# Mutating a minibinder against an Akkermansia tetratricopeptide repeat protein

The target is a tetratricopeptide repeat protein from Akkermansia, possibly a single domain of it.

Target sequence: MEQDMERAMKWYEQAASAGDARAQYIVGLAYLEGSGVLVDEGKAFNWLRLAAGQDHVNAMLMLSVCYSTGKGTPQDADMAEVWKKKALQLNAEREGSRVPQTEER

Starting binder sequence: QTIEEMFDEADEIAEKAEEKGKANPPLSELYDVIKELYKEALENEEDEEDEEDTYLTFRAAYRILKEIYEKANQ

The predicted pose of the binder on its target:
Amino acid sequence: MEQDMERAMKWYEQAASAGDARAQYIVGLAYLEGSGVLVDEGKAFNWLRLAAGQDHVNAMLMLSVCYSTGKGTPQDADMAEVWKKKALQLNAEREGSRVPQTEER
Amino acid sequence: QTIEEMFDEADEIAEKAEEKGKANPPLSELYDVIKELYKEALENEEDEEDEEDTYLTFRAAYRILKEIYEKANQ
């Protein structure tokens, strides 16, 4: 049972290293909360940053939380606002545009 | 603890932090955004993966907000 949880985290970390944005987000959250790993806010920030850089909306929101609170990075209200705005803009594009011009890129 | 109780508790915690001069307006506004997105996901139950991910984000933000308020209260 515990070995299955450890194998799942190893799989997620492999997928995250391979560039899977949702896996990067999941691993980032795991390091923030200590879910199956010891809390490591620096690793959490780095994984969330990579996922956010790939337009993962929830990762952008969590990156903004990290900047707002100084978790894994020096507190920076300007960067928190930047990522909050990016998340809101992308979410609005999803809700307001059902036929995106560049969705297939 | 119900999700609605978490919403209410987070609002109260943010208000108390403001009253103590420990407010973090970017965090408070951000939490409101996260809460709103999760509420939208709950209403649109057809997208289970978005609902799950938005819940995870809300839960993480809620826990962080609560931790910061408790520390500020010490």
């Amino acid at each position: 049972m515990e070995q299955d949880m450890e194998r799942a985290m190893k799989w997620y970390e492999q997928a995250a290293s391979a560039g899977d944005a949702r896996a990067q987000y999941i691993v980032g959250l795991a390091y923030l909360e200590g879910s199956g790993v010891l809390v490591d806010e620096g690793k959490a920030f780095n994984w969330l940053r990579l996922a956010a850089g790939q337009d993962h909306v929830n990762a952008m929101l969590m990156l903004s939380v990290c900047y707002s609170t100084g978790k894994g990075t020096p507190q920076d209200a300007d960067m928190a606002e930047v990522w909050k705005k990016k998340a809101l803009q992308l979410n609005a594009e999803r809700e307001g545009s059902r036929v995106p011009q560049t969705e297939e890129r | 603890q119900t999700i609605e109780e978490m919403f209410d508790e987070a609002d109260e915690i943010a208000e108390k932090a403001e009253e103590k001069g420990k407010a973090n307006p970017p965090l408070s506004e951000l939490y409101d955004v996260i809460k709103e997105l999760y509420k939208e996901a709950l209403e649109n139950e057809e997208d289970e993966e978005d609902e799950e991910d938005t819940y995870l984000t809300f839960r993480a933000a809620y826990r962080i907000l609560k931790e910061i308020y408790e520390k500020a209260n010490q």

All structures here are models, and every gain, loss or retention of binding is computed rather than measured.

1. Mutating the starting binder's Leu37 to Phe and Leu56 to Val reduces predicted binding. In helix 2, Leu37 rests on target Leu61, and the larger ring also reaches Val57, Ala87, Leu88 and Asn91. In helix 3, Val56 meets target Tyr25 and Leu29, which the leucine only grazed. Binder Thr57, however, loses its backbone hydrogen bond to target Tyr25 and its contact with Leu61, so the added packing may come at the expense of fit elsewhere. The starting design remains the current lead.

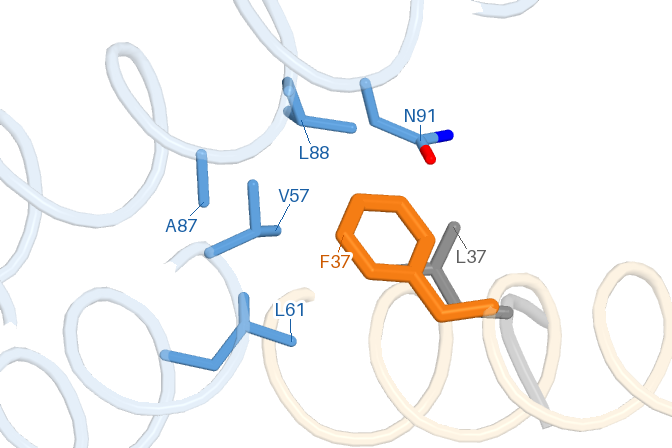
Leu37 to Phe near target Val57, Leu61, Ala87, Leu88 and Asn91, with the old side chain gray, the new one orange and target residues blue. Each close-up shows one of several predicted models, with close polar atoms joined by dashes; the discussion ignores those that don't recur across predictions.

2. Leu30 to Val with Asn44 to Gln gives higher predicted affinity, and this variant becomes the current lead. Leu30, in helix 2, spanned target Ser64, Val65 and Lys84, while valine keeps only Val65. The binder shifts, giving up contacts with target Ser68 and Thr69 as its Asp32 pairs with target Lys84 and its Val33 moves onto Val65. Loop position 44 makes no lasting contact either way. A smaller side chain at 30 may let the helix settle better, though neither mutation is tested alone.

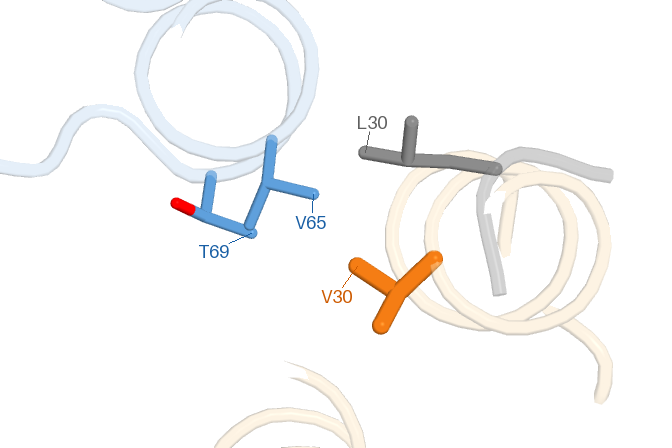
Leu30 to Val beside target Val65 and Thr69, with the old binder superposed on the new pose.

3. With Ala61 to Met and Ile68 to His, predicted affinity is lower. Both helix 3 positions were at the edge of contact, and now Met61 lies against target Val65 and His68 against Thr69. The binder moves again, undoing the Asp32 salt bridge and the Val33 contact just gained. Filling these gaps probably disturbs its seating, and the current lead stays.

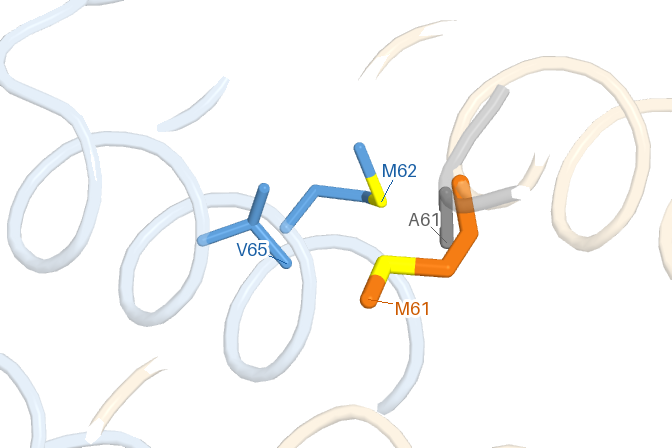
Ala61 to Met next to target Met62 and Val65.

4. Ala41 to Val and Ala60 to Pro together sharply reduce predicted binding. Position 41 stays off the target. Ala60 touched target Glu33, whereas Pro60 meets Leu29 in a shifted pose, and binder Glu49 loses its salt bridge to target Arg22. Proline cannot donate a backbone hydrogen bond, so distortion of helix 3 is a likely cause. Neither mutation is kept.

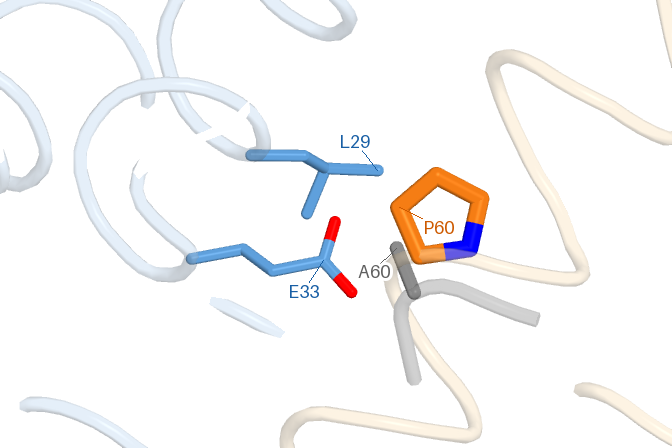
Ala60 to Pro near target Leu29 and Glu33, with the old binder overlaid on the new pose.

5. Glu40 to Met, on its own, improves predicted binding and gives the new current lead. The helix 2 glutamate hydrogen-bonded to target Asn91, while methionine lies against both Asn91 and Leu61. A flexible nonpolar chain plausibly suits that leucine better than a carboxylate does. Binder Glu29 also leaves the like-charged target Glu81 and hydrogen-bonds to Ser68, although the salt bridges to target Lys84 are lost.

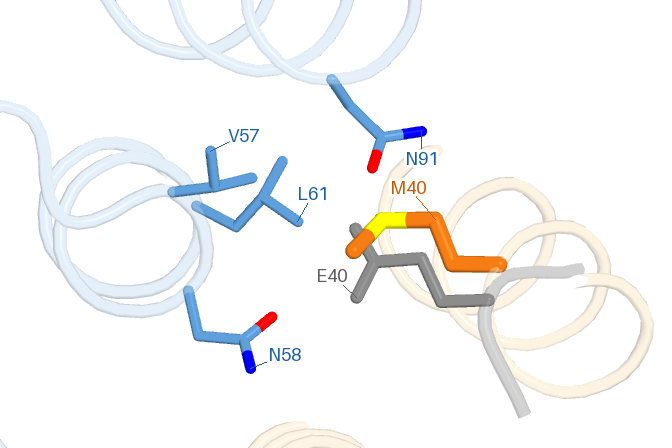
Glu40 to Met among target Val57, Asn58, Leu61 and Asn91.

6. Leu56 to Met leaves predicted binding essentially unchanged. Leucine skims target Tyr25, Ile26 and Leu29, and methionine skims these and Arg22 without settling against any. The extra reach seems to add little, and the current lead keeps leucine.

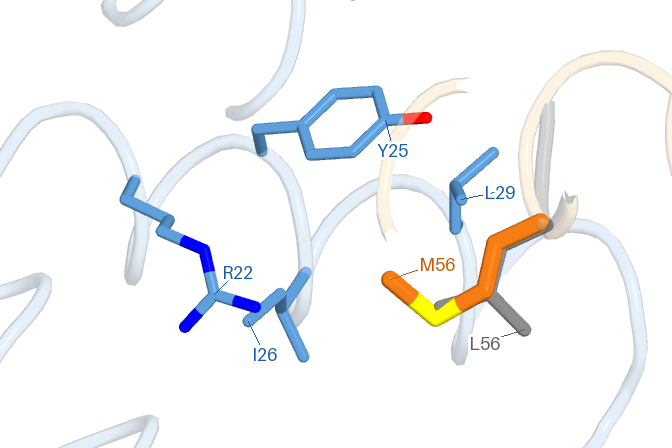
Leu56 to Met near target Arg22, Tyr25, Ile26 and Leu29.

7. Three conservative helix 3 mutations, Asp50 to Glu, Asp53 to Glu and Arg59 to Lys, make no real difference to predicted affinity. Both acids keep their salt bridges, 50 to target Arg98 and 53 to Arg22. Glu53 trades its contacts with target Tyr25 for a hydrogen bond to His56, and Lys59 drops a marginal contact with target Glu33. Charge may matter more than length here. The current lead stands.

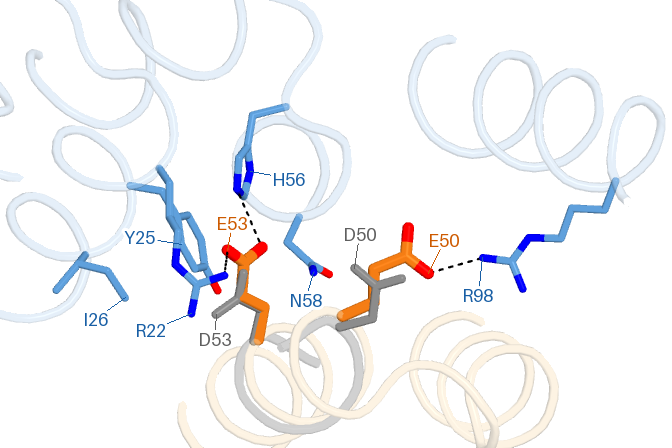
Asp53 to Glu and Asp50 to Glu with target Arg22, Tyr25, Ile26, His56, Asn58 and Arg98.

8. Predicted binding is also about the same for Glu49 to Gln, which is not adopted. The amide still lies against target Arg22 but cannot form the salt bridge. Binder Asp53 already pairs with that arginine, which may make this charge redundant.

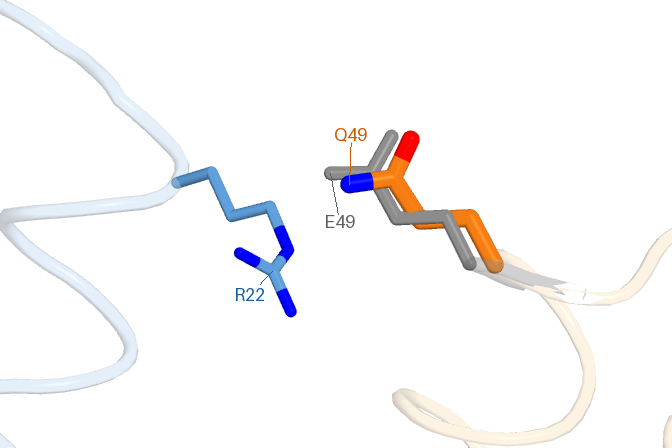
Glu49 to Gln beside target Arg22.

9. Ala61 to Asp lowers predicted affinity drastically, and the current lead is retained. Alanine sits just within reach of target Met62, but with aspartate the model finds no reliable placement for the binder. There are thus no new contacts to read. My inference is that this spot has little room and no partner for a buried charge.

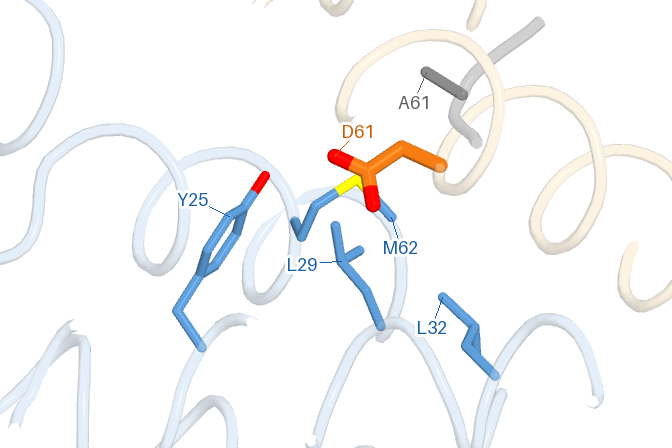
Ala61 to Asp near target Tyr25, Leu29, Leu32 and Met62, with the variant placed on the earlier pose.

10. Ile64 to Ala with Glu67 to Asp leaves predicted affinity about level. Ile64 leaned on target Val65 and Lys71, while alanine only brushes Val65. Asp67 preserves the salt bridge to Lys71. Binder Ile68 picks up target Thr69, perhaps in compensation, and Asp50 lets go of target Arg98. This end of helix 3 appears forgiving, but the current lead is unchanged.

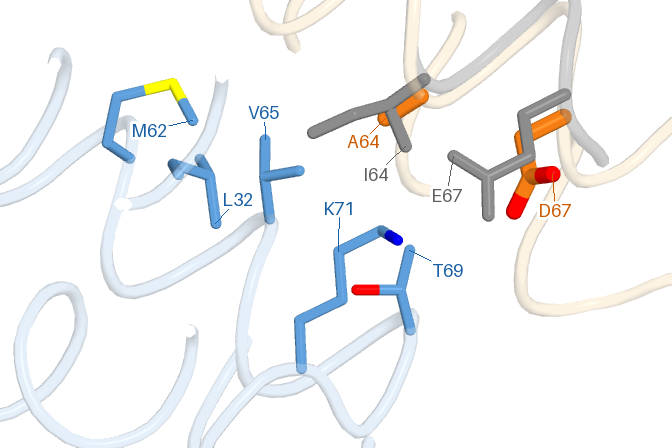
Ile64 to Ala and Glu67 to Asp with target Leu32, Met62, Val65, Thr69 and Lys71.

11. Combining Asp53 to Gln, Thr57 to Ile and Ala61 to Trp greatly reduces predicted binding, and none is kept. No trustworthy pose emerges. Gln53 lacks the charge that paired with target Arg22, Ile57 lacks the hydroxyl that bonded to target Tyr25, and Trp61 puts a large ring where alanine sat by target Met62. Any of these could be responsible.

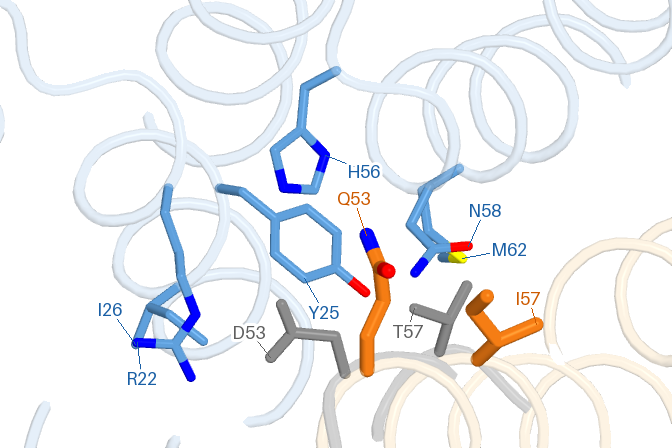
Asp53 to Gln and Thr57 to Ile, placed on the earlier pose, with target Arg22, Tyr25, Ile26, His56, Asn58 and Met62.

12. For Glu36 to Asp, Ala60 to Met and Ala61 to Lys, predicted affinity is far lower, so the current lead holds. Asp36 keeps target Leu88 and adds a salt bridge to Lys84. Met60 leaves target Met62 for Leu29, Ala30 and Glu33, while Lys61 presses on Leu29 and Met62. The binder shifts and loses contacts at its Glu29, Glu49 and Asp50. Every replacement of Ala61 has accompanied a predicted loss, which suggests crowding, though Met60 may contribute.

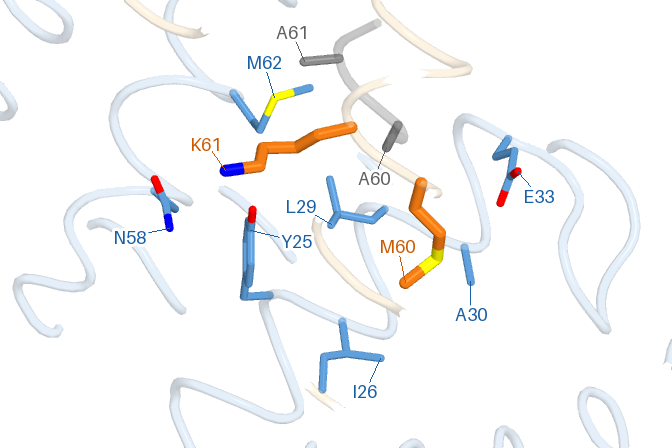
Ala60 to Met and Ala61 to Lys with target Tyr25, Ile26, Leu29, Ala30, Glu33, Asn58 and Met62, the old binder overlaid on the new pose.

13. Leu37 to Phe, now paired with Glu52 to Asp, reduces predicted binding and is not carried forward. The ring extends from target Leu61 to Asn58 and Met62, and Asp52 loses a faint contact with target Arg22. Binder Asp53 loses its backbone hydrogen bond to target Tyr25. Both Phe37 variants give up such a bond, hinting that the ring disturbs the seating of helix 3, although it is never tested alone.

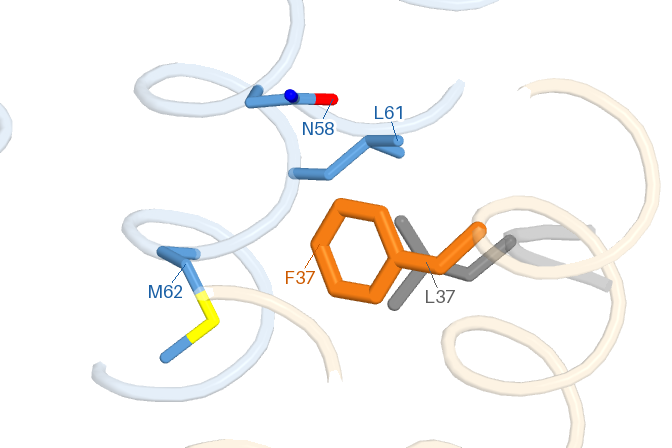
Leu37 to Phe against target Asn58, Leu61 and Met62.

14. Glu29 to His, Glu45 to His and Ala60 to Asn improve predicted binding, and the variant takes over as the current lead. Glu29 hydrogen-bonded to target Ser68, whereas His29 bonds to Ser64 and rests against Ser68, Ala80 and Lys84. It also removes an acid near target Glu81. Asn60 keeps target Met62, adds Leu29 and hydrogen-bonds to Glu33, though binder Arg63 loses its salt bridge there. Loop position 45 stays out of contact. The gain could come from either side of the interface.

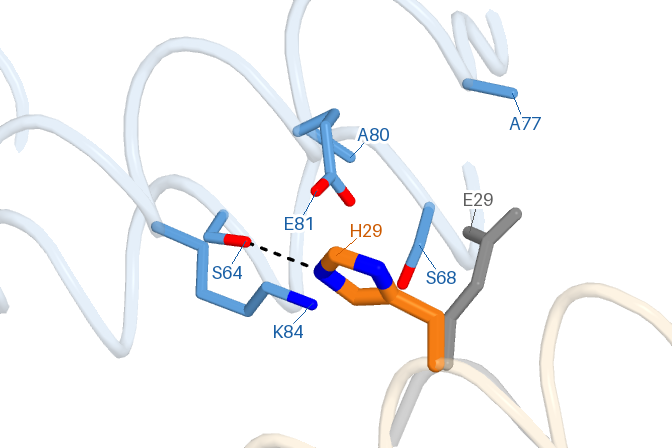
Glu29 to His among target Ser64, Ser68, Ala77, Ala80, Glu81 and Lys84.

15. Reverting Met40 to Glu lowers predicted affinity. The contacts with target Leu61 and Asn91 vanish, and the glutamate finds no stable partner. Binder His29 also comes away from target Ser64, Ser68 and Ala80, suggesting that methionine helps hold helix 2 in position. With the isolated comparison favoring it in both directions, Met40 stays.

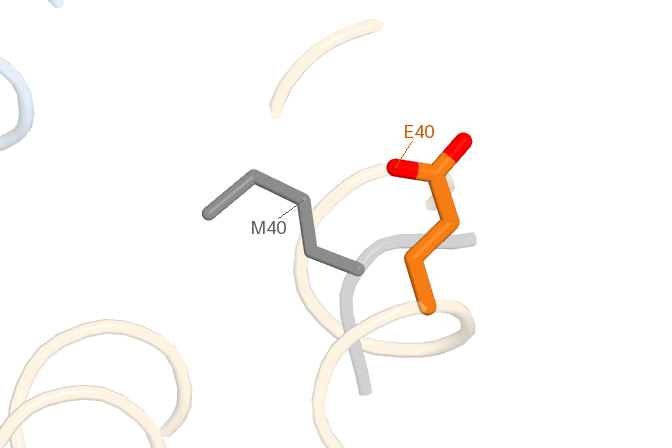
Met40 to Glu, with the old binder superposed on the new pose and no target residue near enough to draw.

16. Glu36 to Ala with Thr54 to Val has little effect on predicted binding. Alanine still touches target Leu88, so that contact evidently needs no long side chain. Val54 cannot make threonine's hydrogen bond to target Asn58. Meanwhile binder Asp32 pairs with target Lys84 and binder Glu43 bonds to target Asn91, possibly offsetting the loss. The current lead remains.

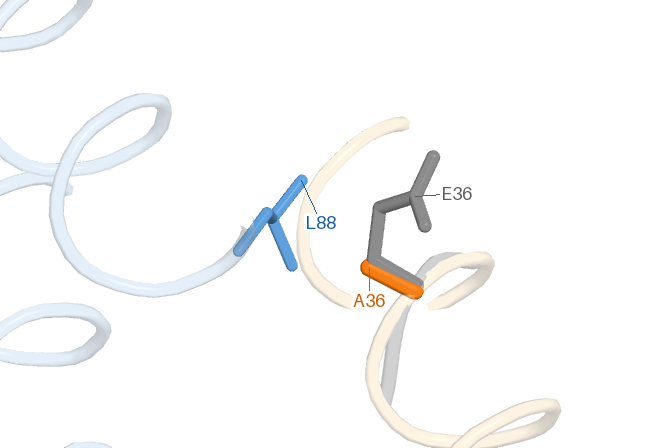
Edit Glu36 to Ala beside target Leu88.

17. Asp53 to Ser, Arg59 to Leu and Ile64 to Leu reduce predicted binding and are dropped. Asp53 engaged target Arg22, Tyr25, His56 and Asn58, but serine manages only a hydrogen bond to Asn58. Leu59 forfeits the salt bridge to target Glu33, and Leu64 keeps Lys71 but not Val65. Binder Thr57 also loses its backbone bond to target Tyr25. Since earlier changes at 59 and 64 were tolerated, I suspect the missing acid at 53 most, without proof.

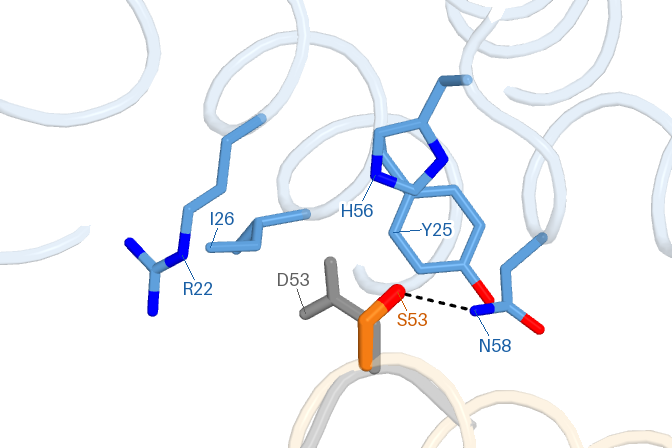
Asp53 to Ser with target Arg22, Tyr25, Ile26, His56 and Asn58.

18. Thr57 to Ser preserves predicted binding. Serine keeps the hydrogen bonds to target Tyr25 and Asn58 and the contact with Met62, while packing less against Asn58. The hydroxyl therefore seems more useful than the methyl. The current lead retains threonine.

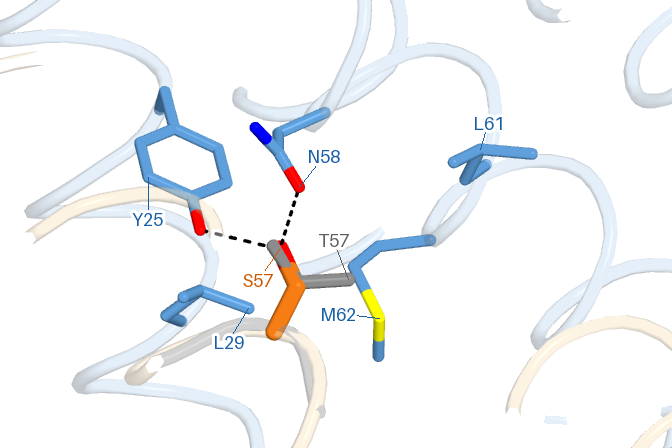
Thr57 to Ser among target Tyr25, Leu29, Asn58, Leu61 and Met62.

19. With His29 to Gln, Glu36 to Asp and Asn60 to Ala, predicted affinity is roughly unchanged. Gln29 stays on target Ser68 and exchanges the Ser64 hydrogen bond for one to the backbone of Ala77. Asp36 adds a salt bridge to target Lys84. Ala60 keeps only target Met62, and binder Arg63 replaces Arg59 as the salt-bridge partner of target Glu33. These trades appear to balance, so neither His29 nor Asn60 looks indispensable. The current lead is kept.

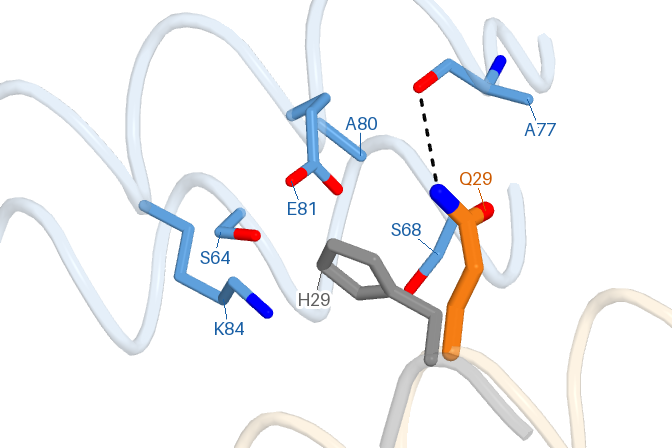
His29 to Gln among target Ser64, Ser68, Ala77, Ala80, Glu81 and Lys84.

The best design overall is variant 14, with a confidently modelled interface and far higher predicted affinity than the start. It carries Glu29 to His, Leu30 to Val, Glu40 to Met, Asn44 to Gln, Glu45 to His and Ala60 to Asn.

Final binder sequence: QTIEEMFDEADEIAEKAEEKGKANPPLSHVYDVIKELYKMALEQHEDEEDEEDTYLTFRNAYRILKEIYEKANQ

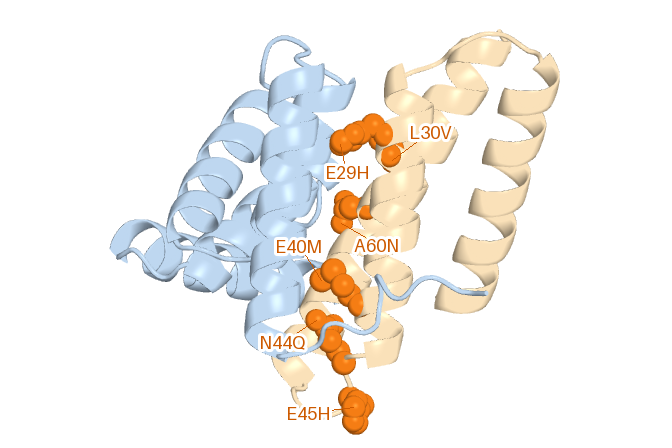
The final complex, with the target pale blue, the binder pale orange and side chains that differ from the start as orange spheres.

The predictions favor a binder whose helix 2 covers target Leu61, Val65 and Leu88 with moderately sized side chains, notably Val33, Leu37 and Met40. Methionine over glutamate at 40 is the best-supported gain. The leading designs also have valine at 30 and a neutral polar residue at 29, near target Ser68.

On helix 3, they favor an acid at 53 for target Arg22, a small hydroxyl side chain at 57 for target Tyr25 and Asn58, and alanine at 61. Asparagine or alanine serves at 60, against target Met62. Salt bridges to target Glu33 and Lys71 flank this center, while binder positions 36, 49, 54, 56 and 64 tolerate the changes tried with little predicted cost.

The predictions argue most strongly against charge or bulk at binder position 61. On evidence from combined mutations, they also disfavor proline at 60, phenylalanine at 37 and loss of the acid at 53. Extra contacts from a larger side chain are no guarantee of better predicted binding when they displace existing ones.